Designing a minibinder against a Pseudoalteromonas diguanylate cyclase

A cysteine on a target helix lies at the middle of this binding site, with leucine, histidine and arginine on one side, serine and alanine on the other, and aspartates toward both ends. The target is a diguanylate cyclase from an unclassified Pseudoalteromonas, possibly just one domain of it. All structures and effects on binding here are computed predictions, not measurements.

Target sequence: MNRHGFHQSVNKLDDKSGFLLIADINNFKSINDRFGHNIGDKVLHRVAQTLKEQVRGSDIVARYVGEKFVIFFPSQDSDQLKLISHRLICSVSALDFSDLNENLTQVTISVGLDKGSVEANHFELLYEKADTLLYKAKSSGKNQFIMGHLERVTV

Starting binder: MPLSELNASEKRLVRDGAGNRALMLAELRRARRAYQQARRAGASRATQRRARRRWRFWQRAVPGFVQFVRQQLPKKVAARLRQ

Structure prediction before any mutation:
């Protein structure tokens, strides 16, 4: 599913509140540079397939742009999303690409996620929040997730 | 693990942890079967090594996930979860 398909799918939901997760394949440029774009495309497809297999049918998974994937979870439980995020990272790390090239044995992702709405007038804010957390996950060592939350009481 | 010592939030975390762990155990069992099948069928050495690496990955990842769940709980509860 692509970016357009993602928005079509979330627009059909009755309840557009939940978590938006953005995942990015670590060192993807290096994979393309070392192994070529054909292998890079196969890596993208296998990662996408793994993410889709590891979530529920009600969860919406898309390749949004380049090596970035988005997942919308119609769920408000942050503890549940921490567990799911850890498992997704493990599931991608478990993939072995040595059948494509013997020197490509492991691929990892970094993850940012935050709570909010995927309604059209709120989506860009939620995406930007999750993307900022993804950047922090990448700059803090990669192969991890960072979750935000909206703290309304302490302000 | 004595559930009577957990608040509602901690009970949910343990339940959700068990659910996610079950999914990871399914991956571990699938990887083990794939390795055993590759050996039984006499698959290439490279194919057997790939299958074994995936099985060994999940062998480490499942306990790693349990440790992650424990880190979300109070110390006294986390120690009991290892049991």
């Amino acid at each position: 599913m692509n970016r357009h398909g993602f928005h079509q799918s979330v627009n059909k939901l009755d309840d557009k509140s939940g978590f938006l997760l953005i995942a990015d394949i670590n060192n993807f440029k290096s994979i393309n540079d070392r192994f070529g774009h054909n292998i890079g495309d196969k890596v993208l497809h296998r990662v996408a397939q793994t993410l889709k297999e590891q979530v529920r049918g009600s969860d919406i998974v898309a390749r949004y742009v380049g090596e970035k994937f988005v997942i919308f979870f119609p769920s408000q439980d942050s503890d549940q999303l921490k567990l799911i995020s850890h498992r997704l990272i493990c599931s991608v790390s478990a993939l072995d690409f040595s059948d494509l090239n013997e020197n490509l044995t492991q691929v990892t992702i970094s993850v940012g996620l935050d709570k909010g709405s995927v309604e059209a007038n709120h989506f860009e804010l939620l995406y930007e929040k999750a993307d900022t957390l993804l950047y922090k996950a990448k700059s803090s060592g990669k192969n991890q997730f960072i979750m935000g939350h909206l703290e309304r009481v302490t302000v | 693990m004595p559930l009577s010592e957990l608040n509602a939030s901690e009970k949910r975390l343990v339940r959700d942890g068990a659910g996610n762990r079950a999914l990871m155990l399914a991956e571990l069992r699938r990887a083990r079967r794939a390795y055993q099948q590759a050996r039984r069928a006499g698959a290439s050495r490279a194919t057997q090594r790939r299958a074994r690496r995936r099985w060994r990955f999940w062998q480490r990842a499942v306990p790693g996930f349990v440790q992650f769940v424990r880190q979300q709980l109070p110390k006294k509860v986390a120690a009991r979860l290892r049991q």

The 83-residue binder lays two helices across the site, and both touch that cysteine, Cys90. Mutations are always in the binder, and each variant is built on and compared with the best design so far.

The first variant is Arg53Lys + Phe57Met. On the second helix, Arg53 forms a salt bridge with target Asp96 and a hydrogen bond with Ser98, while Phe57 rests on target Cys90, Ser93 and Ala94. The pair is computed to be strongly unfavorable, with no reliable placement of the binder. Lysine offers fewer hydrogen-bond donors and methionine lacks a flat ring, so either could be responsible.

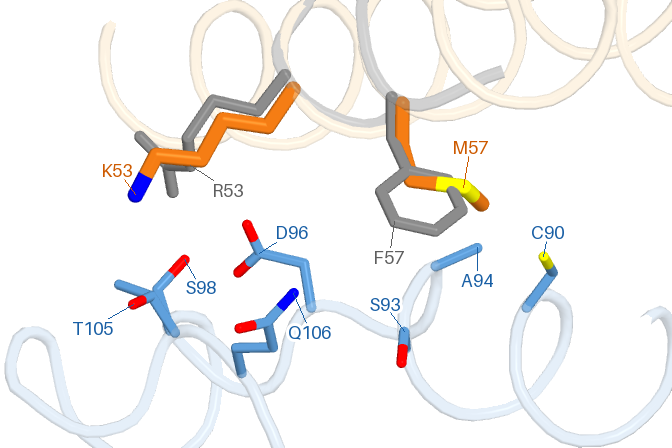
Phe57Met and Arg53Lys overlaid on the earlier pose near target Cys90, Ala94 and Asp96, with old side chains gray, new ones orange and target residues blue. In every panel, a dashed line is a polar contact in that particular model; the discussion ignores those that don't recur across predictions.

Next comes Leu23Ala + Arg50Lys + Phe57Tyr. Leu23, on the first helix, lies against target Arg87; Arg50, on the second, meets the target loop at Asp96, Ser98 and Asp99; and Phe57 covers the Cys90 patch. The computed effect is very unfavorable. Ala23 still touches Arg87, Lys50 loses Ser98 but forms a salt bridge with Asp99, and Tyr57 keeps its neighbors while adding a hydrogen bond to the Cys90 backbone. These contacts do not explain so large a loss.

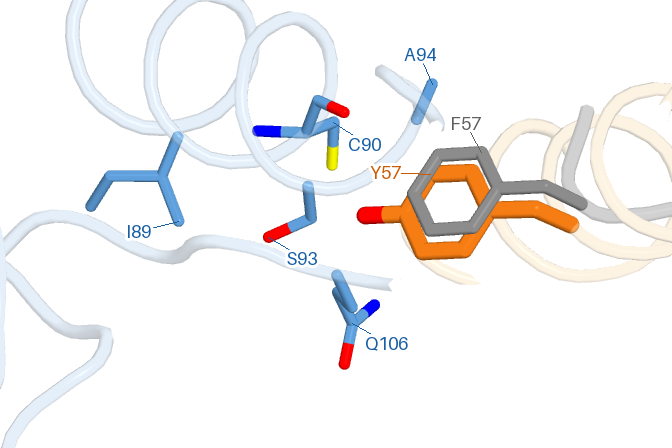
Phe57Tyr beside target Cys90, Ser93 and Ala94.

Met24Gln + Arg50Asn + Phe68Leu spans the site. Met24 lies on target Arg87 and Cys90, Arg50 on the acidic loop, and Phe68 against target Lys82, Leu83, His86 and Phe145. This is computed to be highly unfavorable, and the binder's position becomes uncertain. Lost nonpolar surface at 24 and 68, or lost charge at 50, could account for it.

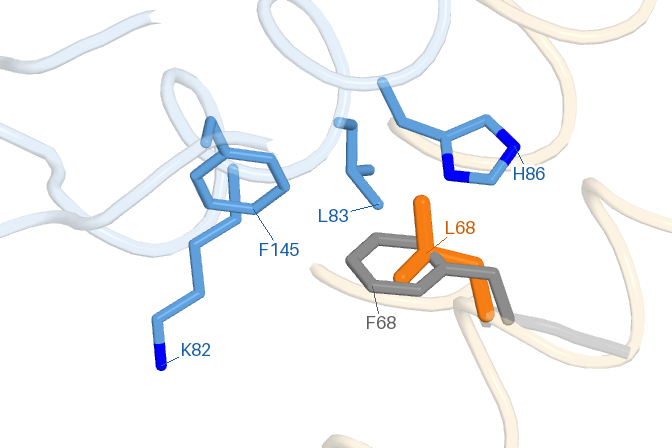
Phe68Leu overlaid on the earlier pose among target Lys82, Leu83, His86 and Phe145.

Met24Ser + Glu27Asp + Arg53Lys alters the methionine on target Cys90, the glutamate hydrogen-bonded to target Gln54, and the arginine paired with target Asp96. The computed outcome is strongly unfavorable, without a dependable pose. All three replacements are shorter and may fail to reach their partners.

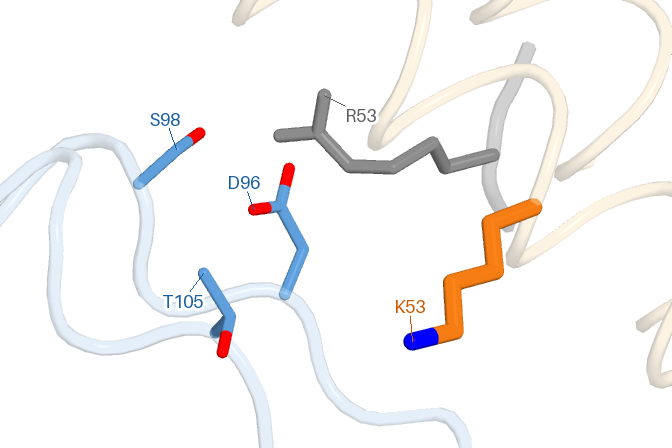
Arg53Lys near target Asp96, Ser98 and Thr105.

Met24Gln + Phe57Leu changes two side chains that approach target Cys90 from different helices. Together they are computed to be very unfavorable, and no convincing complex emerges. A polar amide and a smaller aliphatic group probably cover this patch less well, though their effects cannot be separated.

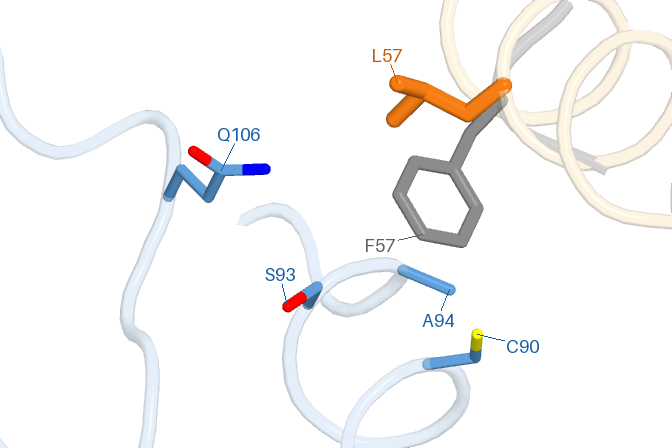
Phe57Leu overlaid on the earlier pose by target Cys90, Ser93 and Ala94.

In Pro2Arg + Ala22Gly, neither the proline in the opening loop nor the alanine in the first helix has a consistent target contact. The variant is computed to be favorable and becomes the best design so far, so both mutations carry forward. The new residues make no lasting contact either, but binder Asn20, already hydrogen-bonded to target Arg87, gains a hydrogen bond to Gln80, and binder Lys76 gains a salt bridge with target Asp79. The effect seems indirect, perhaps a small shift in how the helices sit.

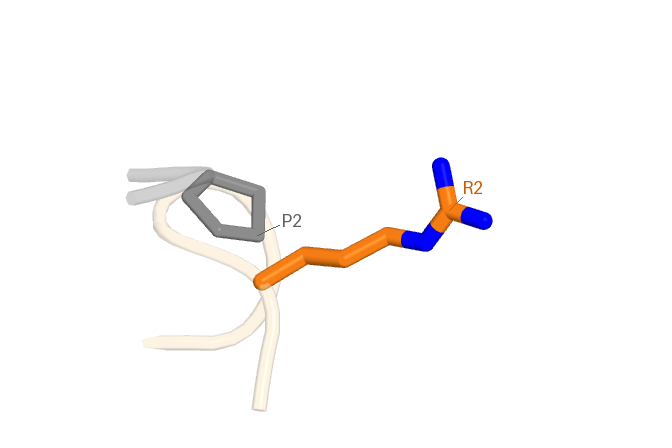
Pro2Arg, with the old binder overlaid on the new pose and no target residue near enough to draw.

Met1Leu + Asp16Asn + Gly64Arg follows. Met1 has no regular partner, Asp16 on the first helix touches target Gln80 close to the like-charged Asp77, and Gly64 on the second only grazes target His86. The set is computed to be about neutral and is not kept. Asn16 retains Gln80 without the charge conflict, Leu1 stays clear, and Arg64 still only brushes His86. Any relief of repulsion seems small or is offset.

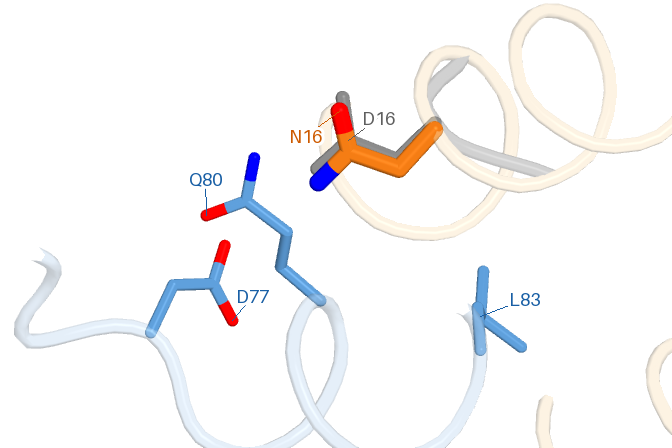
Asp16Asn near target Asp77, Gln80 and Leu83.

Asp16Thr + Phe57Ile + Phe65Tyr involves the aspartate near target Asp77, the ring over target Cys90, and a second-helix ring lying on target Leu83 and His86. The computed result is highly unfavorable, leaving the pose in doubt. Threonine and isoleucine branch near the backbone, which can strain helical packing, and the tyrosine hydroxyl may find no partner.

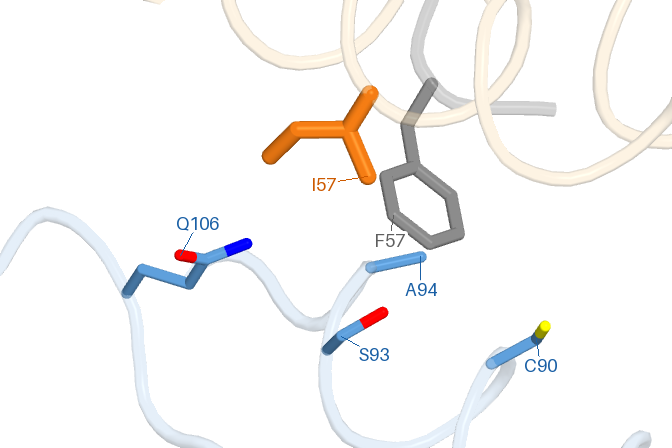
Phe57Ile next to target Cys90, Ser93 and Ala94.

With Asp16Asn + Leu25Arg + Arg54Val, the residues replaced are the aspartate beside target Gln80, a first-helix leucine without a steady partner, and a second-helix arginine that skims target Ala94, Leu95 and Asp96. This combination is computed to be strongly unfavorable, with no trustworthy pose. Since Asn16 is tolerated in an earlier variant, suspicion falls on the other two, which might disturb the binder's fold or weaken its attraction to the acidic loop.

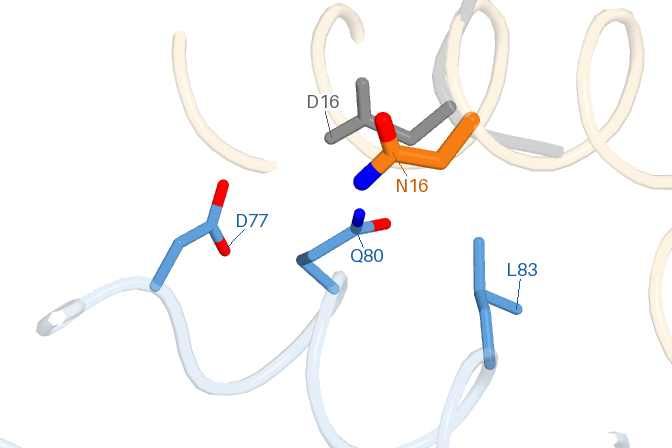
Asp16Asn overlaid on the earlier pose near target Asp77, Gln80 and Leu83.

Met24Arg + Arg50Met swaps the methionine on target Arg87 and Cys90 with the arginine now touching target Asp96 and Asp99. The exchange is computed to be very unfavorable, and the binder finds no definite position. It probably brings positive charge next to Arg87 while withdrawing it from the aspartates.

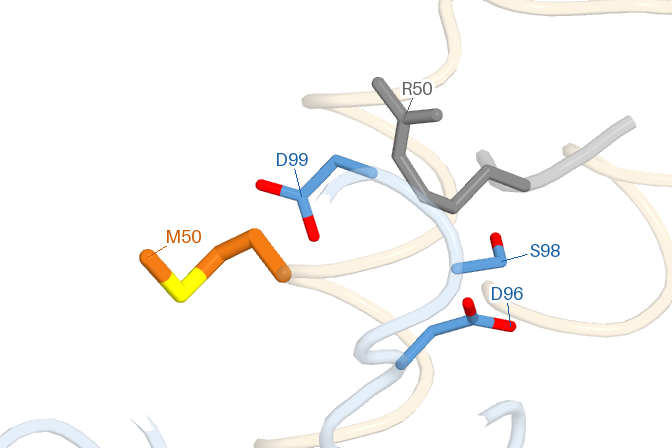
Arg50Met overlaid on the earlier pose by target Asp96, Ser98 and Asp99.

Asn20Asp + Glu27Ser + Arg54Val addresses polar residues. Asn20 touches target Leu83 and hydrogen-bonds to Gln80 and Arg87, Glu27 bonds to target Gln54, and Arg54 lightly meets the target around Ala94. The computed change is heavily unfavorable, with no secure pose. Aspartate cannot donate hydrogen bonds as an amide does, and serine may be too short for Gln54. Valine at 54 also remains a suspect.

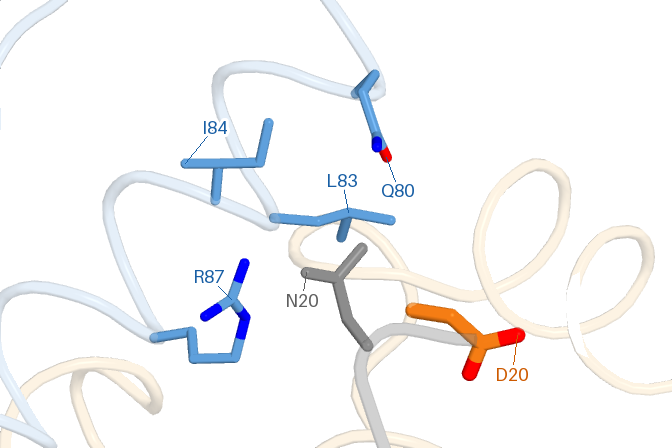
Asn20Asp overlaid on the earlier pose among target Gln80, Leu83 and Arg87.

Glu27Arg + Arg50Glu + Arg53Lys changes the partner of target Gln54 and both arginines lying against target Asp96. It is computed to be strongly unfavorable, and the arrangement of the complex is unresolved. A glutamate facing Asp96 and Asp99 is a likely source of repulsion, although the other mutations may contribute.

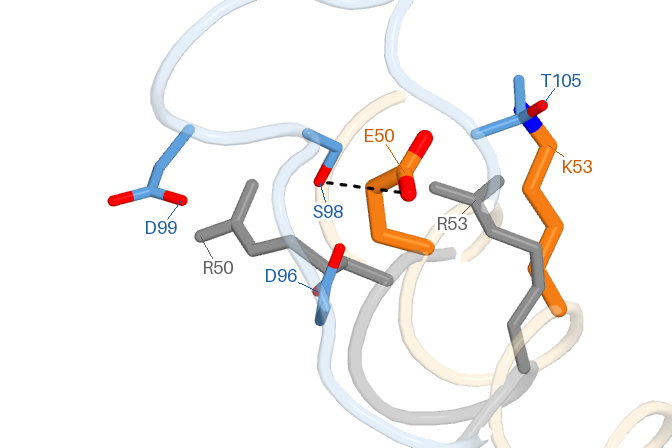
Arg50Glu and Arg53Lys near target Asp96, Ser98 and Asp99.

Leu23Glu + Phe65Leu + Lys76Glu replaces the leucine on target Arg87, the ring on target Leu83 and His86, and the second-helix lysine paired with target Asp79. A large unfavorable effect is computed, without a credible pose. Glu76 would turn an attraction into a repulsion, and the other two mutations reduce nonpolar surface.

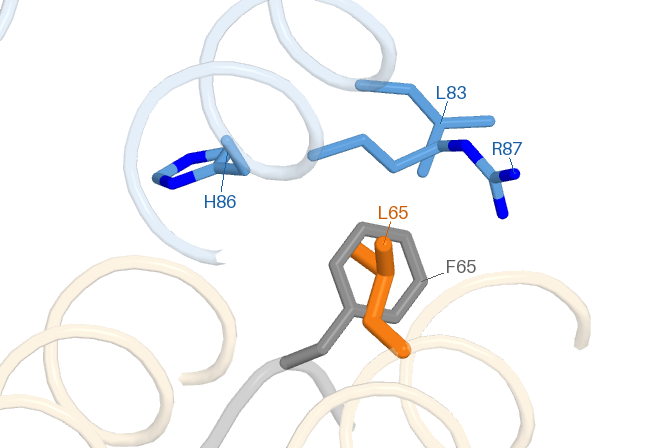
Phe65Leu beside target Leu83, His86 and Arg87.

In Asp16Glu + Leu23Ala + Ala61Asp, Asp16 is near target Asp77, Leu23 rests on target Arg87, and Ala61 on the second helix just reaches target Cys90. These are computed to be very unfavorable, and placement is unreliable. Glu16 preserves the like charge, Ala23 offers less surface, and Asp61 may bury a charge beside the cysteine.

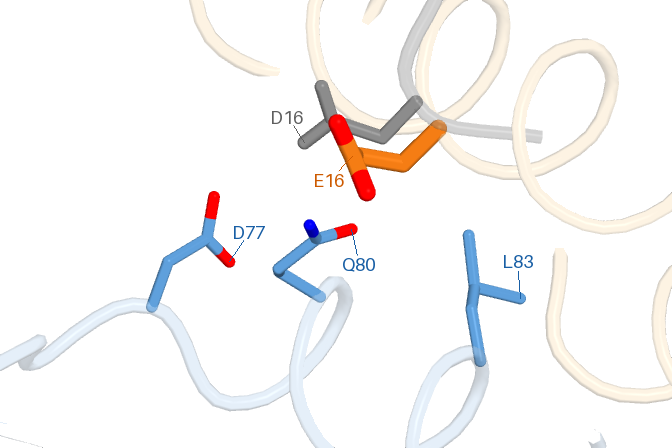
Asp16Glu overlaid on the earlier pose near target Asp77, Gln80 and Leu83.

Asp16Asn + Gln72Glu + Pro74Ala combines the position near target Asp77 with two on the second helix, where Gln72 makes glancing contact with target Lys82 and Pro74 has no stable partner. The variant is computed to be favorable, and all three mutations enter the best design so far. Asn16 keeps Gln80, Ala74 stays off the target, and Glu72 forms a salt bridge with Lys82 despite lying near target Asp79. That bridge, reduced repulsion at 16 and a more regular helix without proline could each help, but none is tested alone.

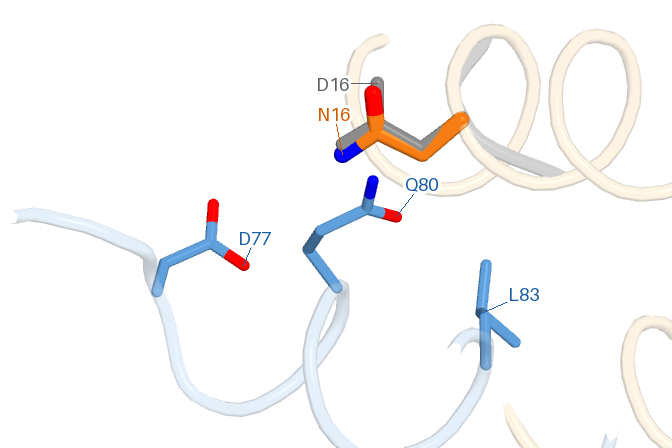
Asp16Asn alongside target Asp77, Gln80 and Leu83.

Arg50Ala + Glu72Lys changes the arginine on target Asp96, Ser98 and Asp99 and the glutamate paired with target Lys82. The pair is computed to be strongly unfavorable. The binder adopts a different pose, in which Ala50 has no consistent contact and Lys72 touches target Ser91. Losing charge complementarity at both ends plausibly lets it shift.

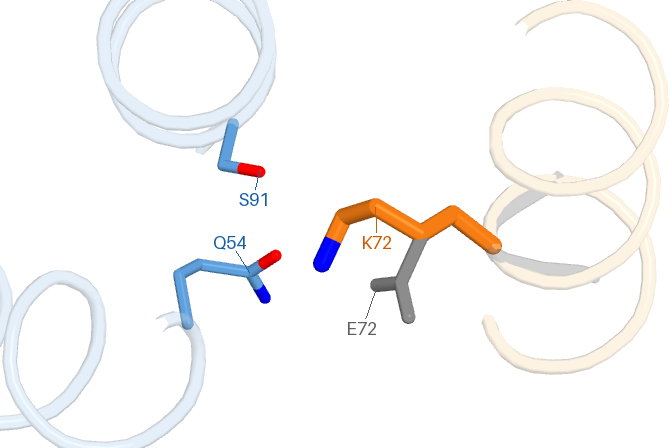
Glu72Lys near target Gln54 and Ser91, with the old binder overlaid on the new pose.

The best design overall carries Pro2Arg + Asp16Asn + Ala22Gly + Gln72Glu + Pro74Ala. Its predicted binding is far better than that of the start, and its interface is modelled with confidence. It also shows binder Arg12 in a salt bridge with target Asp77, and binder Arg54 hydrogen-bonded to the backbone of target Ala94.

Final binder: MRLSELNASEKRLVRNGAGNRGLMLAELRRARRAYQQARRAGASRATQRRARRRWRFWQRAVPGFVQFVRQELAKKVAARLRQ

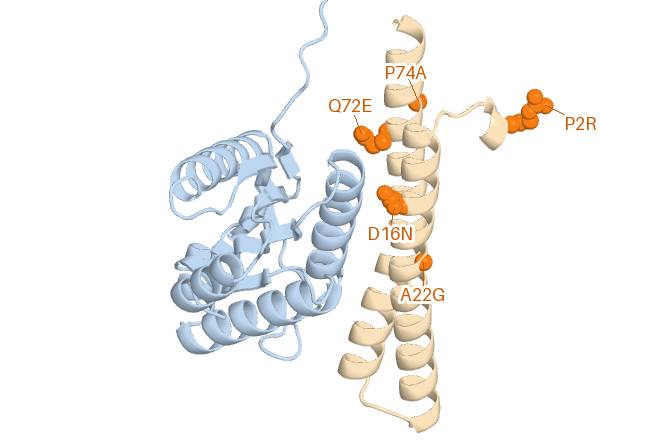
The final complex, with the target pale blue, the binder pale orange and side chains that differ from the start as orange spheres.

Because the mutations come in groups, preferences at single positions are inferences. The predictions favor keeping a large nonpolar center on the binder: Met24, Phe57 and the untested Trp58 around target Cys90, Leu23 on target Arg87, and Phe65 and Phe68 over target Leu83 and His86. Around it they favor Asn20 for target Gln80 and Arg87, Glu27 for target Gln54, and arginines at 50, 53 and 54 toward the loop bearing target Asp96. At the other end, the favored design pairs Glu72 with target Lys82, Lys76 with target Asp79 and Arg12 with target Asp77, with a neutral amide at 16. The predictions argue against shrinking the central side chains or making them polar, trading the loop-facing arginines even for lysine, and reversing charges that complement the target.